Mutating a nanobody against archaeal ribosomal protein L30e

The target is 50S ribosomal protein L30e from Archaea: MDEARALKVAVDTGKVIFGIRRTKMAANEKKARLLVVASNCPDVELKSFRGVKVHAFRGTNAELGAACGVPFSVSALAVLDPGESNILSL

The starting binder is a 120-residue nanobody: EVQLVESGGGLVQPGGSLRLSCTTSTSIDDINLRGWYRQAPGKQRELVASITDDGTTNYADSMKGRFTISRDNARNTVFLEMNNLTTEDTAVYYCNAIVQLDYRRLYSYWGQGTQVTVSS

Backbone model:
Amino acid sequence: MDEARALKVAVDTGKVIFGIRRTKMAANEKKARLLVVASNCPDVELKSFRGVKVHAFRGTNAELGAACGVPFSVSALAVLDPGESNILSL
Amino acid sequence: EVQLVESGGGLVQPGGSLRLSCTTSTSIDDINLRGWYRQAPGKQRELVASITDDGTTNYADSMKGRFTISRDNARNTVFLEMNNLTTEDTAVYYCNAIVQLDYRRLYSYWGQGTQVTVSS
Repeated sequence: MDEARALKVAVDTGKVIFGIRRTKMAANEKKARLLVVASNCPDVELKSFRGVKVHAFRGTNAELGAACGVPFSVSALAVLDPGESNILSL
Repeated sequence: EVQLVESGGGLVQPGGSLRLSCTTSTSIDDINLRGWYRQAPGKQRELVASITDDGTTNYADSMKGRFTISRDNARNTVFLEMNNLTTEDTAVYYCNAIVQLDYRRLYSYWGQGTQVTVSS
């Protein structure tokens, strides 16, 4: 499975929230179906978050941002709606 | 909806230093990227430095080592410390913010700019 392609489709066709703080809020509010966390994410709580599936992205926050097609680094993101992507199969 | 106010520009001699400030009108906890751009007369606007919400910085190669971007999130402010200025740094400096609103597209907001003039 190409995680970068799945991320781009999810961003383009679904509902994705970027950033550590917003990811934690979405997870705590039980709105997130998947959390994606970069290898160098500084937040320890997200890496071990319970109650939501957590995918460890095989790259840095710079690489995760690039995979999502955004001009900033992404340490964490929440997928609320996969849209047309198969991202929930990660 | 996000308003950005730059300050700290002015006239400085070559070799001098300036610190620019950019304050947002609202809480910035949800701003994904803040940065500084500059535009000299007759030239295209170019990136100087940027900082993401996780603290990751990026610098244009020509500014690396002379300029430092930093932030004070409690005061909704991002700074650009500029050292060893030359006449080539003369430009209007703009603050920029990129914000994700409600799963929608990214929105880009700009300040009105602050003039930096380096001359003897």

The site spans target strand residues K15 to F18 and L80, helix residues V11 to T13, I20 to R22 and N61, and loop residues including G14, P42 and V70 to S75. All three of the nanobody's binding loops, CDR1, CDR2 and CDR3, reach it. Numbering runs sequentially along each chain and follows no antibody scheme.

All structures and effects on binding described here come from a computer model, and none was measured. Each variant carries a mutation in the nanobody and is compared with the reference, the best design up to that point, beginning with the starting sequence.

1. L106 in CDR3 rests against target V70, P71 and F72. What happens when L106V shortens this side chain? Prediction: binding is unchanged, and the reference stays. Valine keeps only F72, while binder I98 picks up P71 and binder T52 and T56 stop leaning on target S73. A smaller nonpolar residue seems sufficient, perhaps because I98 covers part of the vacated surface.

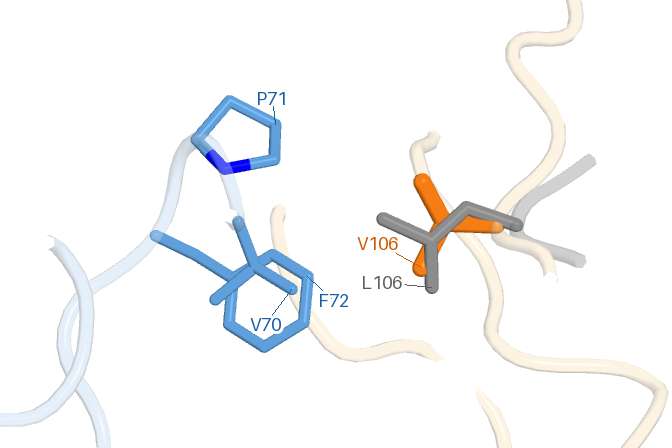
L106V beside target V70, P71 and F72, with the old side chain in gray, the new one in orange and target residues in blue. These views use one predicted model apiece and draw its polar contacts as dashes; a bond that most other predictions lack is treated as absent in the text.

2. D30 in CDR1 forms a salt bridge with target R21 and lies against R22. How does D30E, with the same charge on a longer arm, compare? Prediction: the mutation is tolerated but brings no gain, so D30 remains. Glutamate loses the salt bridge, stays against R22 and hydrogen-bonds to it through its own backbone. This particular ion pair may be replaceable.

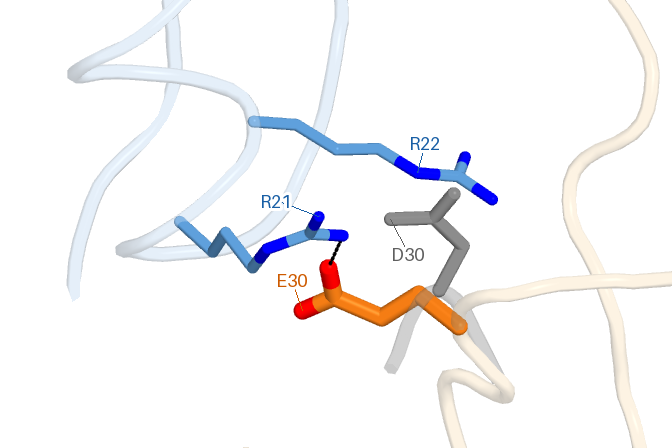
D30E shown with target R21 and R22.

3. What does L106R do, putting a positive charge where leucine meets target V70, P71 and F72? Prediction: the variant is far less likely to bind, by the model, and is dropped. The model cannot place it on the target with any certainty, so there are no new contacts to inspect. Since valine is accepted here, the likely trouble is a long, charged side chain on a nonpolar patch.

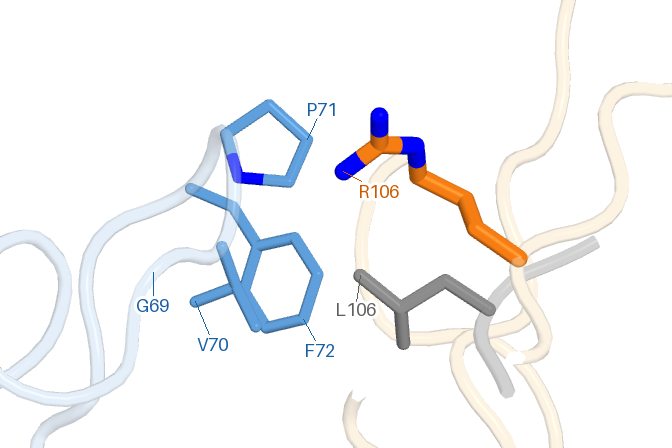
L106R shown with target G69, V70, P71 and F72.

4. Y107 in CDR3 has no lasting contact with the target. What follows when Y107K trades its ring for a flexible, charged chain? Prediction: binding is improved, and this variant becomes the reference. Lysine also stays clear of the target, and the salt bridge between binder D29 and target R21 disappears. The contacts do not explain the gain, though an effect on the shape of CDR3 is possible.

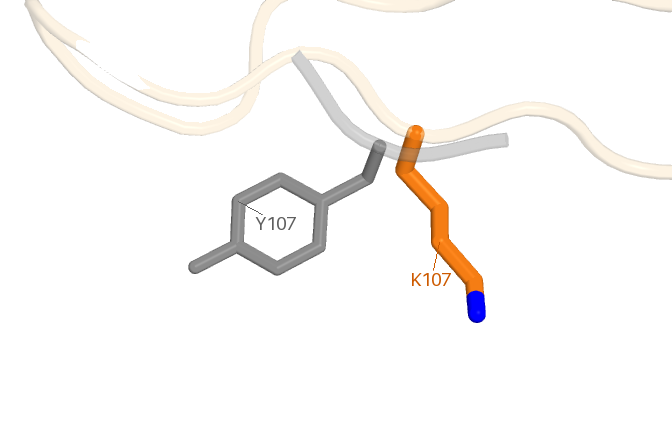
Close-up of Y107K, with no target residue near enough to draw.

5. R104 in CDR3 hydrogen-bonds to the backbone of target D12, T13 and G14. How does R104K, which swaps one positive group for another, fare? Prediction: the effect is neutral, and arginine is retained. Lysine holds only the bond to G14. Arginine's branched tip can serve several backbone oxygens at once, but that wider network apparently adds little here.

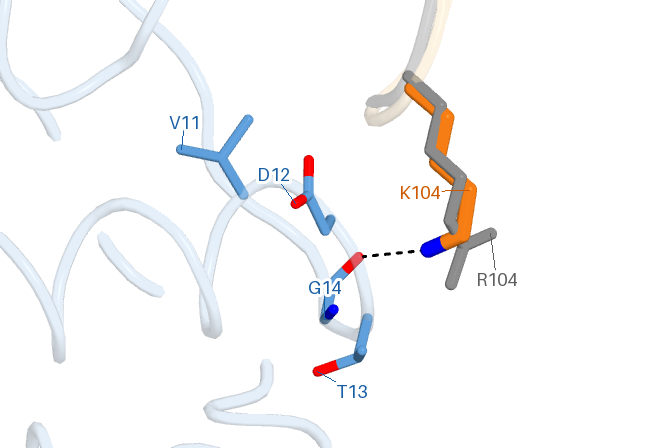
R104K next to target V11, D12, T13 and G14.

6. S108 in CDR3 does not consistently touch the target. Does the negative charge introduced by S108D matter? Prediction: binding is unchanged, as is the reference. Aspartate finds no target partner either, which is probably why the added charge makes no difference.

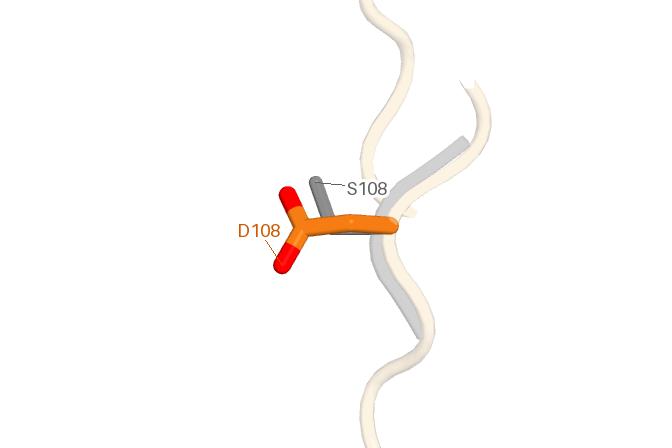
Close-up of S108D, with no target residue in drawing range.

7. Y103 in CDR3 lies across target K15, I17 and L80. What comes of enlarging its ring with Y103W? Prediction: tryptophan is tolerated without benefit, so tyrosine stays. The larger ring keeps these contacts and adds V16. Either aromatic seems able to cover the nonpolar surface offered by I17, L80 and the carbon stem of K15.

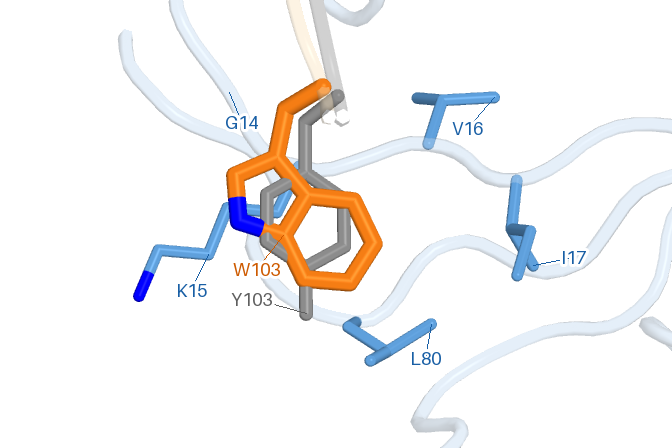
Y103W shown with target G14, K15, V16, I17 and L80.

8. D54 in CDR2 hydrogen-bonds to target N61 and S75 and sits snugly against the latter. What if D54T replaces its carboxylate with a branched, neutral side chain? Prediction: binding is greatly reduced, and the variant is discarded. Threonine only grazes target I20 and S75. The bonds from binder T52 to target S73 and from binder T56 to target N61 vanish too. Aspartate probably anchors a polar network that positions the whole loop.

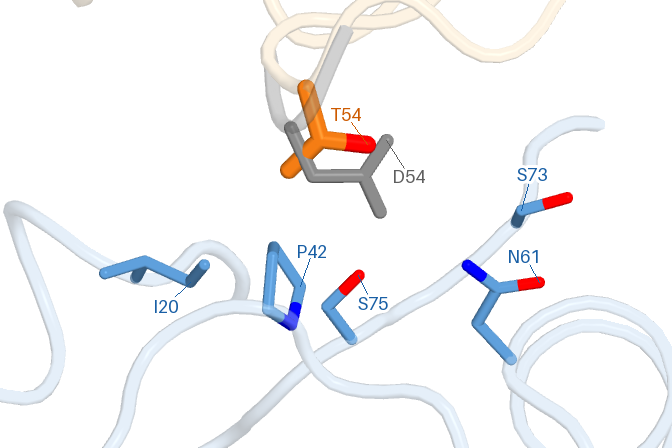
D54T among target I20, P42, N61, S73 and S75.

9. T56 in CDR2 hydrogen-bonds to target N61. What is the effect of T56A, which removes both its hydroxyl and its methyl branch? Prediction: the effect is negative, so T56 is kept. Alanine loses N61 and merely brushes target S73. Binder T52 loses its bond to S73, and D54 its close fit against target S75. A restored salt bridge from binder D29 to target R21 and an extra bond from binder Q100 to target R22 do not compensate. The missing hydroxyl is the likely cause.

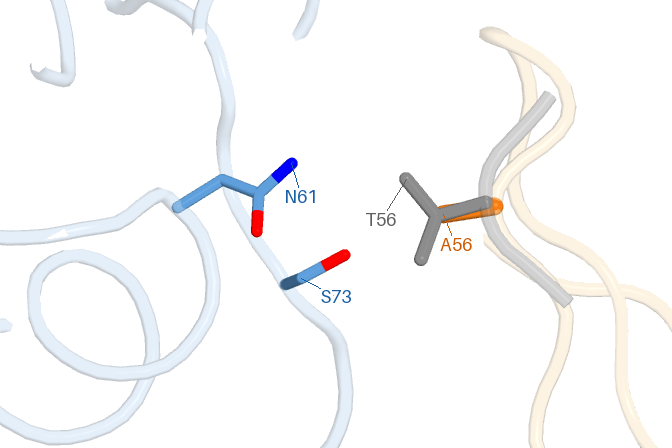
T56A beside target N61 and S73.

10. What about T56S, which removes just the methyl from the threonine bonded to target N61? Prediction: binding is unchanged, and the reference stands. Serine preserves the hydrogen bond. Read alongside the alanine variant, this suggests that the hydroxyl matters and the methyl is optional.

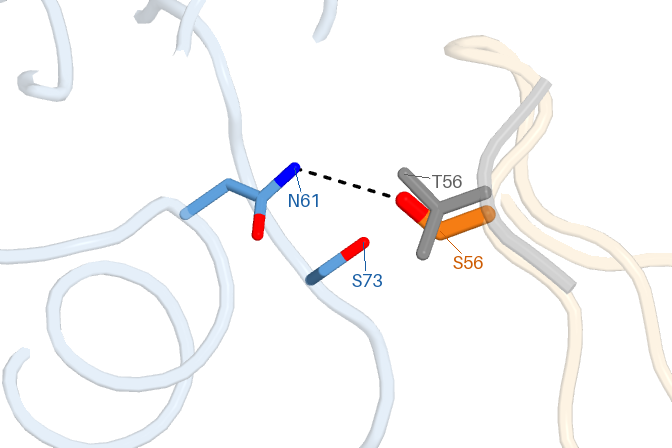
T56S beside target N61 and S73.

11. R34 in CDR1 makes no sustained contact with the target. How does the design respond to R34V, which substitutes a compact, uncharged residue? Prediction: the mutation is advantageous and joins Y107K in the reference. Valine does not engage the target either, so contacts offer no explanation. Valine's preference for strand geometry might steady the base of the loop, but that is conjecture.

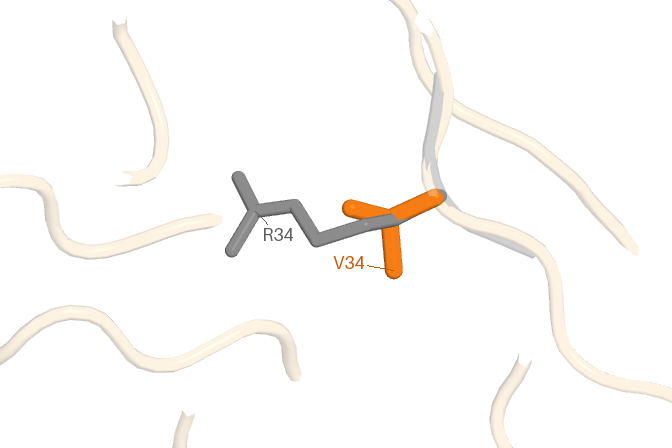
Close-up of R34V, with no target residue near enough to appear.

12. What happens when Y103R puts arginine in place of the ring covering target K15, I17 and L80? Prediction: this diminishes binding, and Y103 stays. Arginine fails to settle on the target, and neighboring binder R104 loses its bond to the backbone of target T13. A charged chain is probably a poor cover for this surface, and target K15 may repel it.

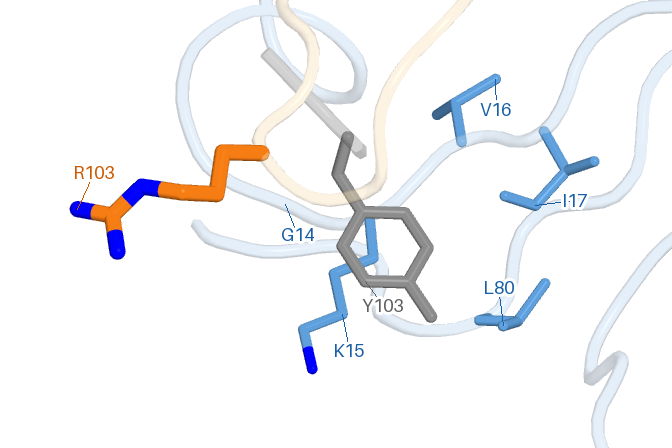
Y103R shown with target G14, K15, V16, I17 and L80.

13. Q100 in CDR3 hydrogen-bonds to the backbone of target V16 and F18, rests on F18, and bonds to R22 through its own backbone. How does the similarly sized but nonpolar Q100L fare? Prediction: the mutation is damaging and is not kept. Leucine retains only the packing against F18. Binder D29 and D54 gain contacts with target R21 and I20, respectively, while binder D30 loses its bond to target R22 and binder T52 lets go of target F72 and S73. Glutamine's amide likely satisfies the exposed edge of the target strand, which leucine cannot do.

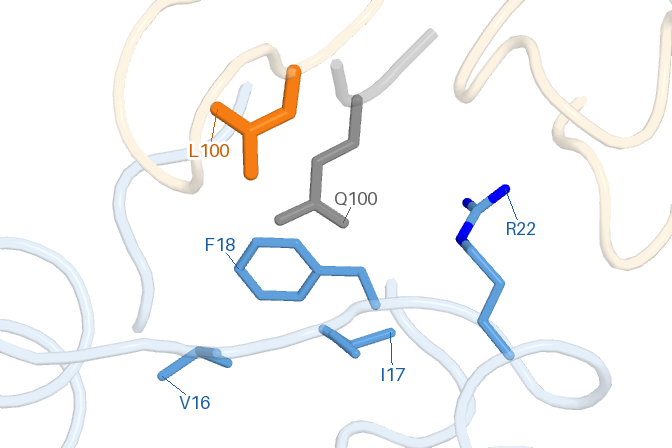
Q100L with target V16, I17, F18 and R22.

14. T52 in CDR2 touches target F72 and hydrogen-bonds to S73. What results from trimming it with T52A? Prediction: the change boosts binding, and the reference now carries Y107K+R34V+T52A. Alanine gives up both interactions and makes only glancing contact with S73, so the gain has no direct explanation in its contacts. A smaller residue may let the rest of CDR2 seat more comfortably.

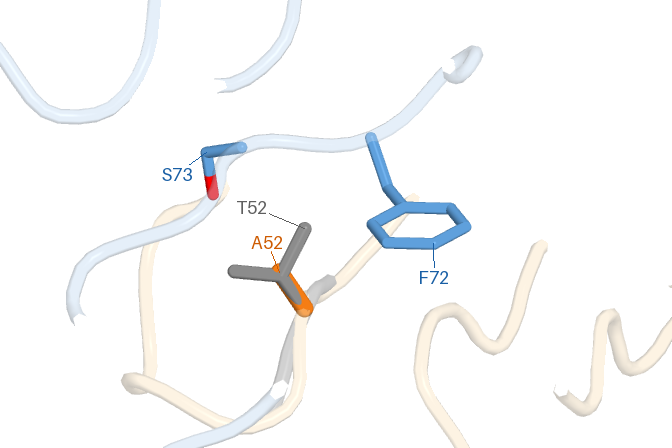
T52A next to target F72 and S73.

15. Y103 still spans target K15, I17 and L80. What does the slender, positive side chain of Y103K do there? Prediction: the variant is less likely to bind, by the model, and is set aside. Lysine touches K15 but leaves I17 and L80. With tryptophan accepted and both basic residues disfavored, the position appears to prefer a broad, uncharged ring.

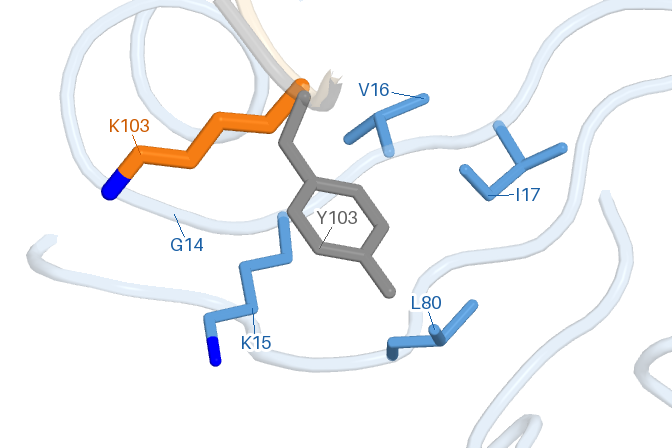
Y103K shown with target G14, K15, V16, I17 and L80.

16. How does L106M, with an unbranched nonpolar chain, compare with leucine on target V70, P71 and F72? Prediction: there is no appreciable change in binding, and leucine stays. Methionine keeps F72 and trades V70 and P71 for target F18, while binder Y103 gains target V16. Leucine, valine and methionine all reach F72, suggesting that nonpolar contact with this ring matters more than exact shape.

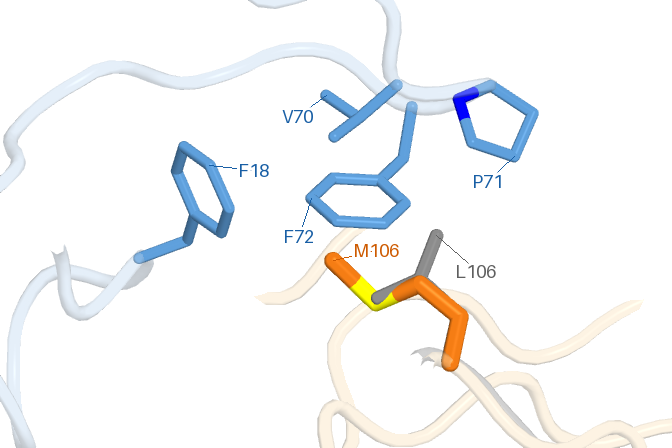
L106M among target F18, V70, P71 and F72.

17. In the current reference, D54 fits against target P42 and S75 and hydrogen-bonds to N61, S73 and S75. What happens when D54E moves its carboxylate one carbon farther out? Prediction: binding is reduced, so aspartate is retained. Glutamate keeps the packing and the bonds to N61 and S73 but loses the bond to S75. It does less harm than threonine did, which suggests that both the carboxylate and its exact reach matter.

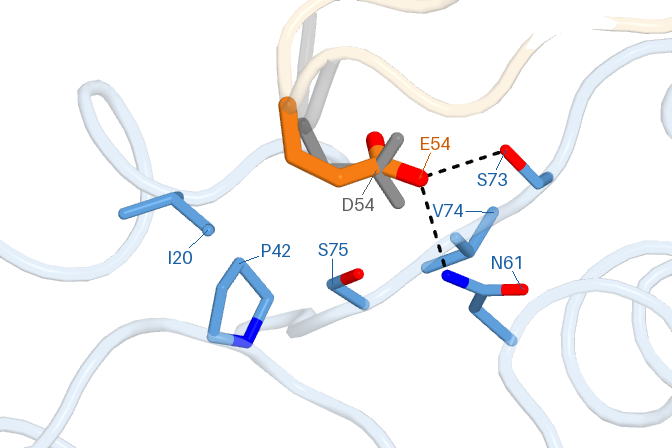
D54E among target I20, P42, N61, S73, V74 and S75.

18. S27 in CDR1 just skims target R21. What does the longer polar side chain of S27Q change? Prediction: the mutation is tolerated, with no advantage, and is not carried forward. Glutamine does form a hydrogen bond to R21. Such a bond at the rim of the interface may simply replace one with water.

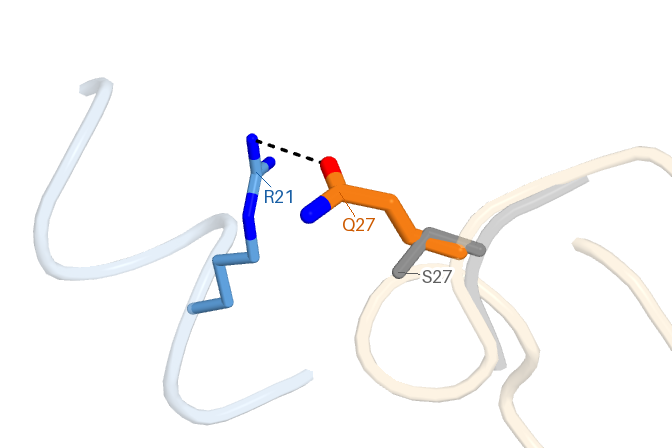
S27Q beside target R21.

The best design overall is R34V+T52A+Y107K, whose predicted binding is far better than that of the start and whose interface is modelled with confidence: EVQLVESGGGLVQPGGSLRLSCTTSTSIDDINLVGWYRQAPGKQRELVASIADDGTTNYADSMKGRFTISRDNARNTVFLEMNNLTTEDTAVYYCNAIVQLDYRRLKSYWGQGTQVTVSS

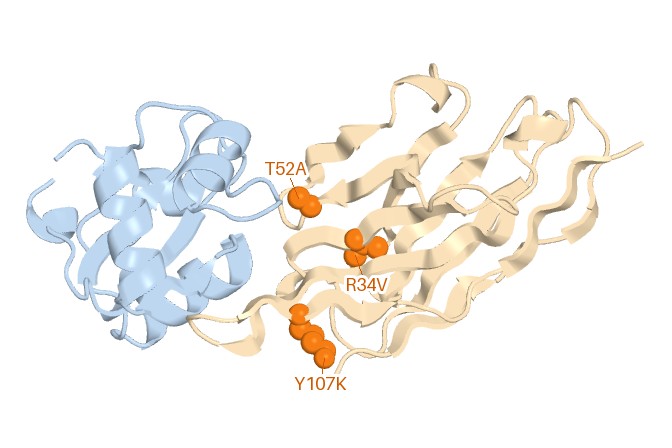
The final complex, with the target in pale blue, the binder in pale orange and the side chains that differ from the start as orange spheres.

Against this target, the predictions favor precise polar contacts combined with nonpolar cover. In the binder's CDR2, they favor aspartate at 54, facing target N61, S73 and S75, and a hydroxyl from threonine or serine at 56, facing N61. In CDR3, they favor glutamine at 100 for the backbone of target V16 and F18, an aromatic ring at 103 over target K15, I17 and L80, and a nonpolar chain at 106 against target F72. Binder N32, L33 and I98 also surround F72 in the final model, although they were not varied.

The predictions also favor alanine at binder position 52, valine at 34 and lysine at 107, none of which adds a firm target contact. Positions 27, 30, 104 and 108 accept the substitutions tried, and extra contacts alone bring no predicted benefit. The changes to avoid, by the model, are a positive charge at 103 or 106, a neutral or longer replacement for D54, and loss of the polar group at 56 or 100.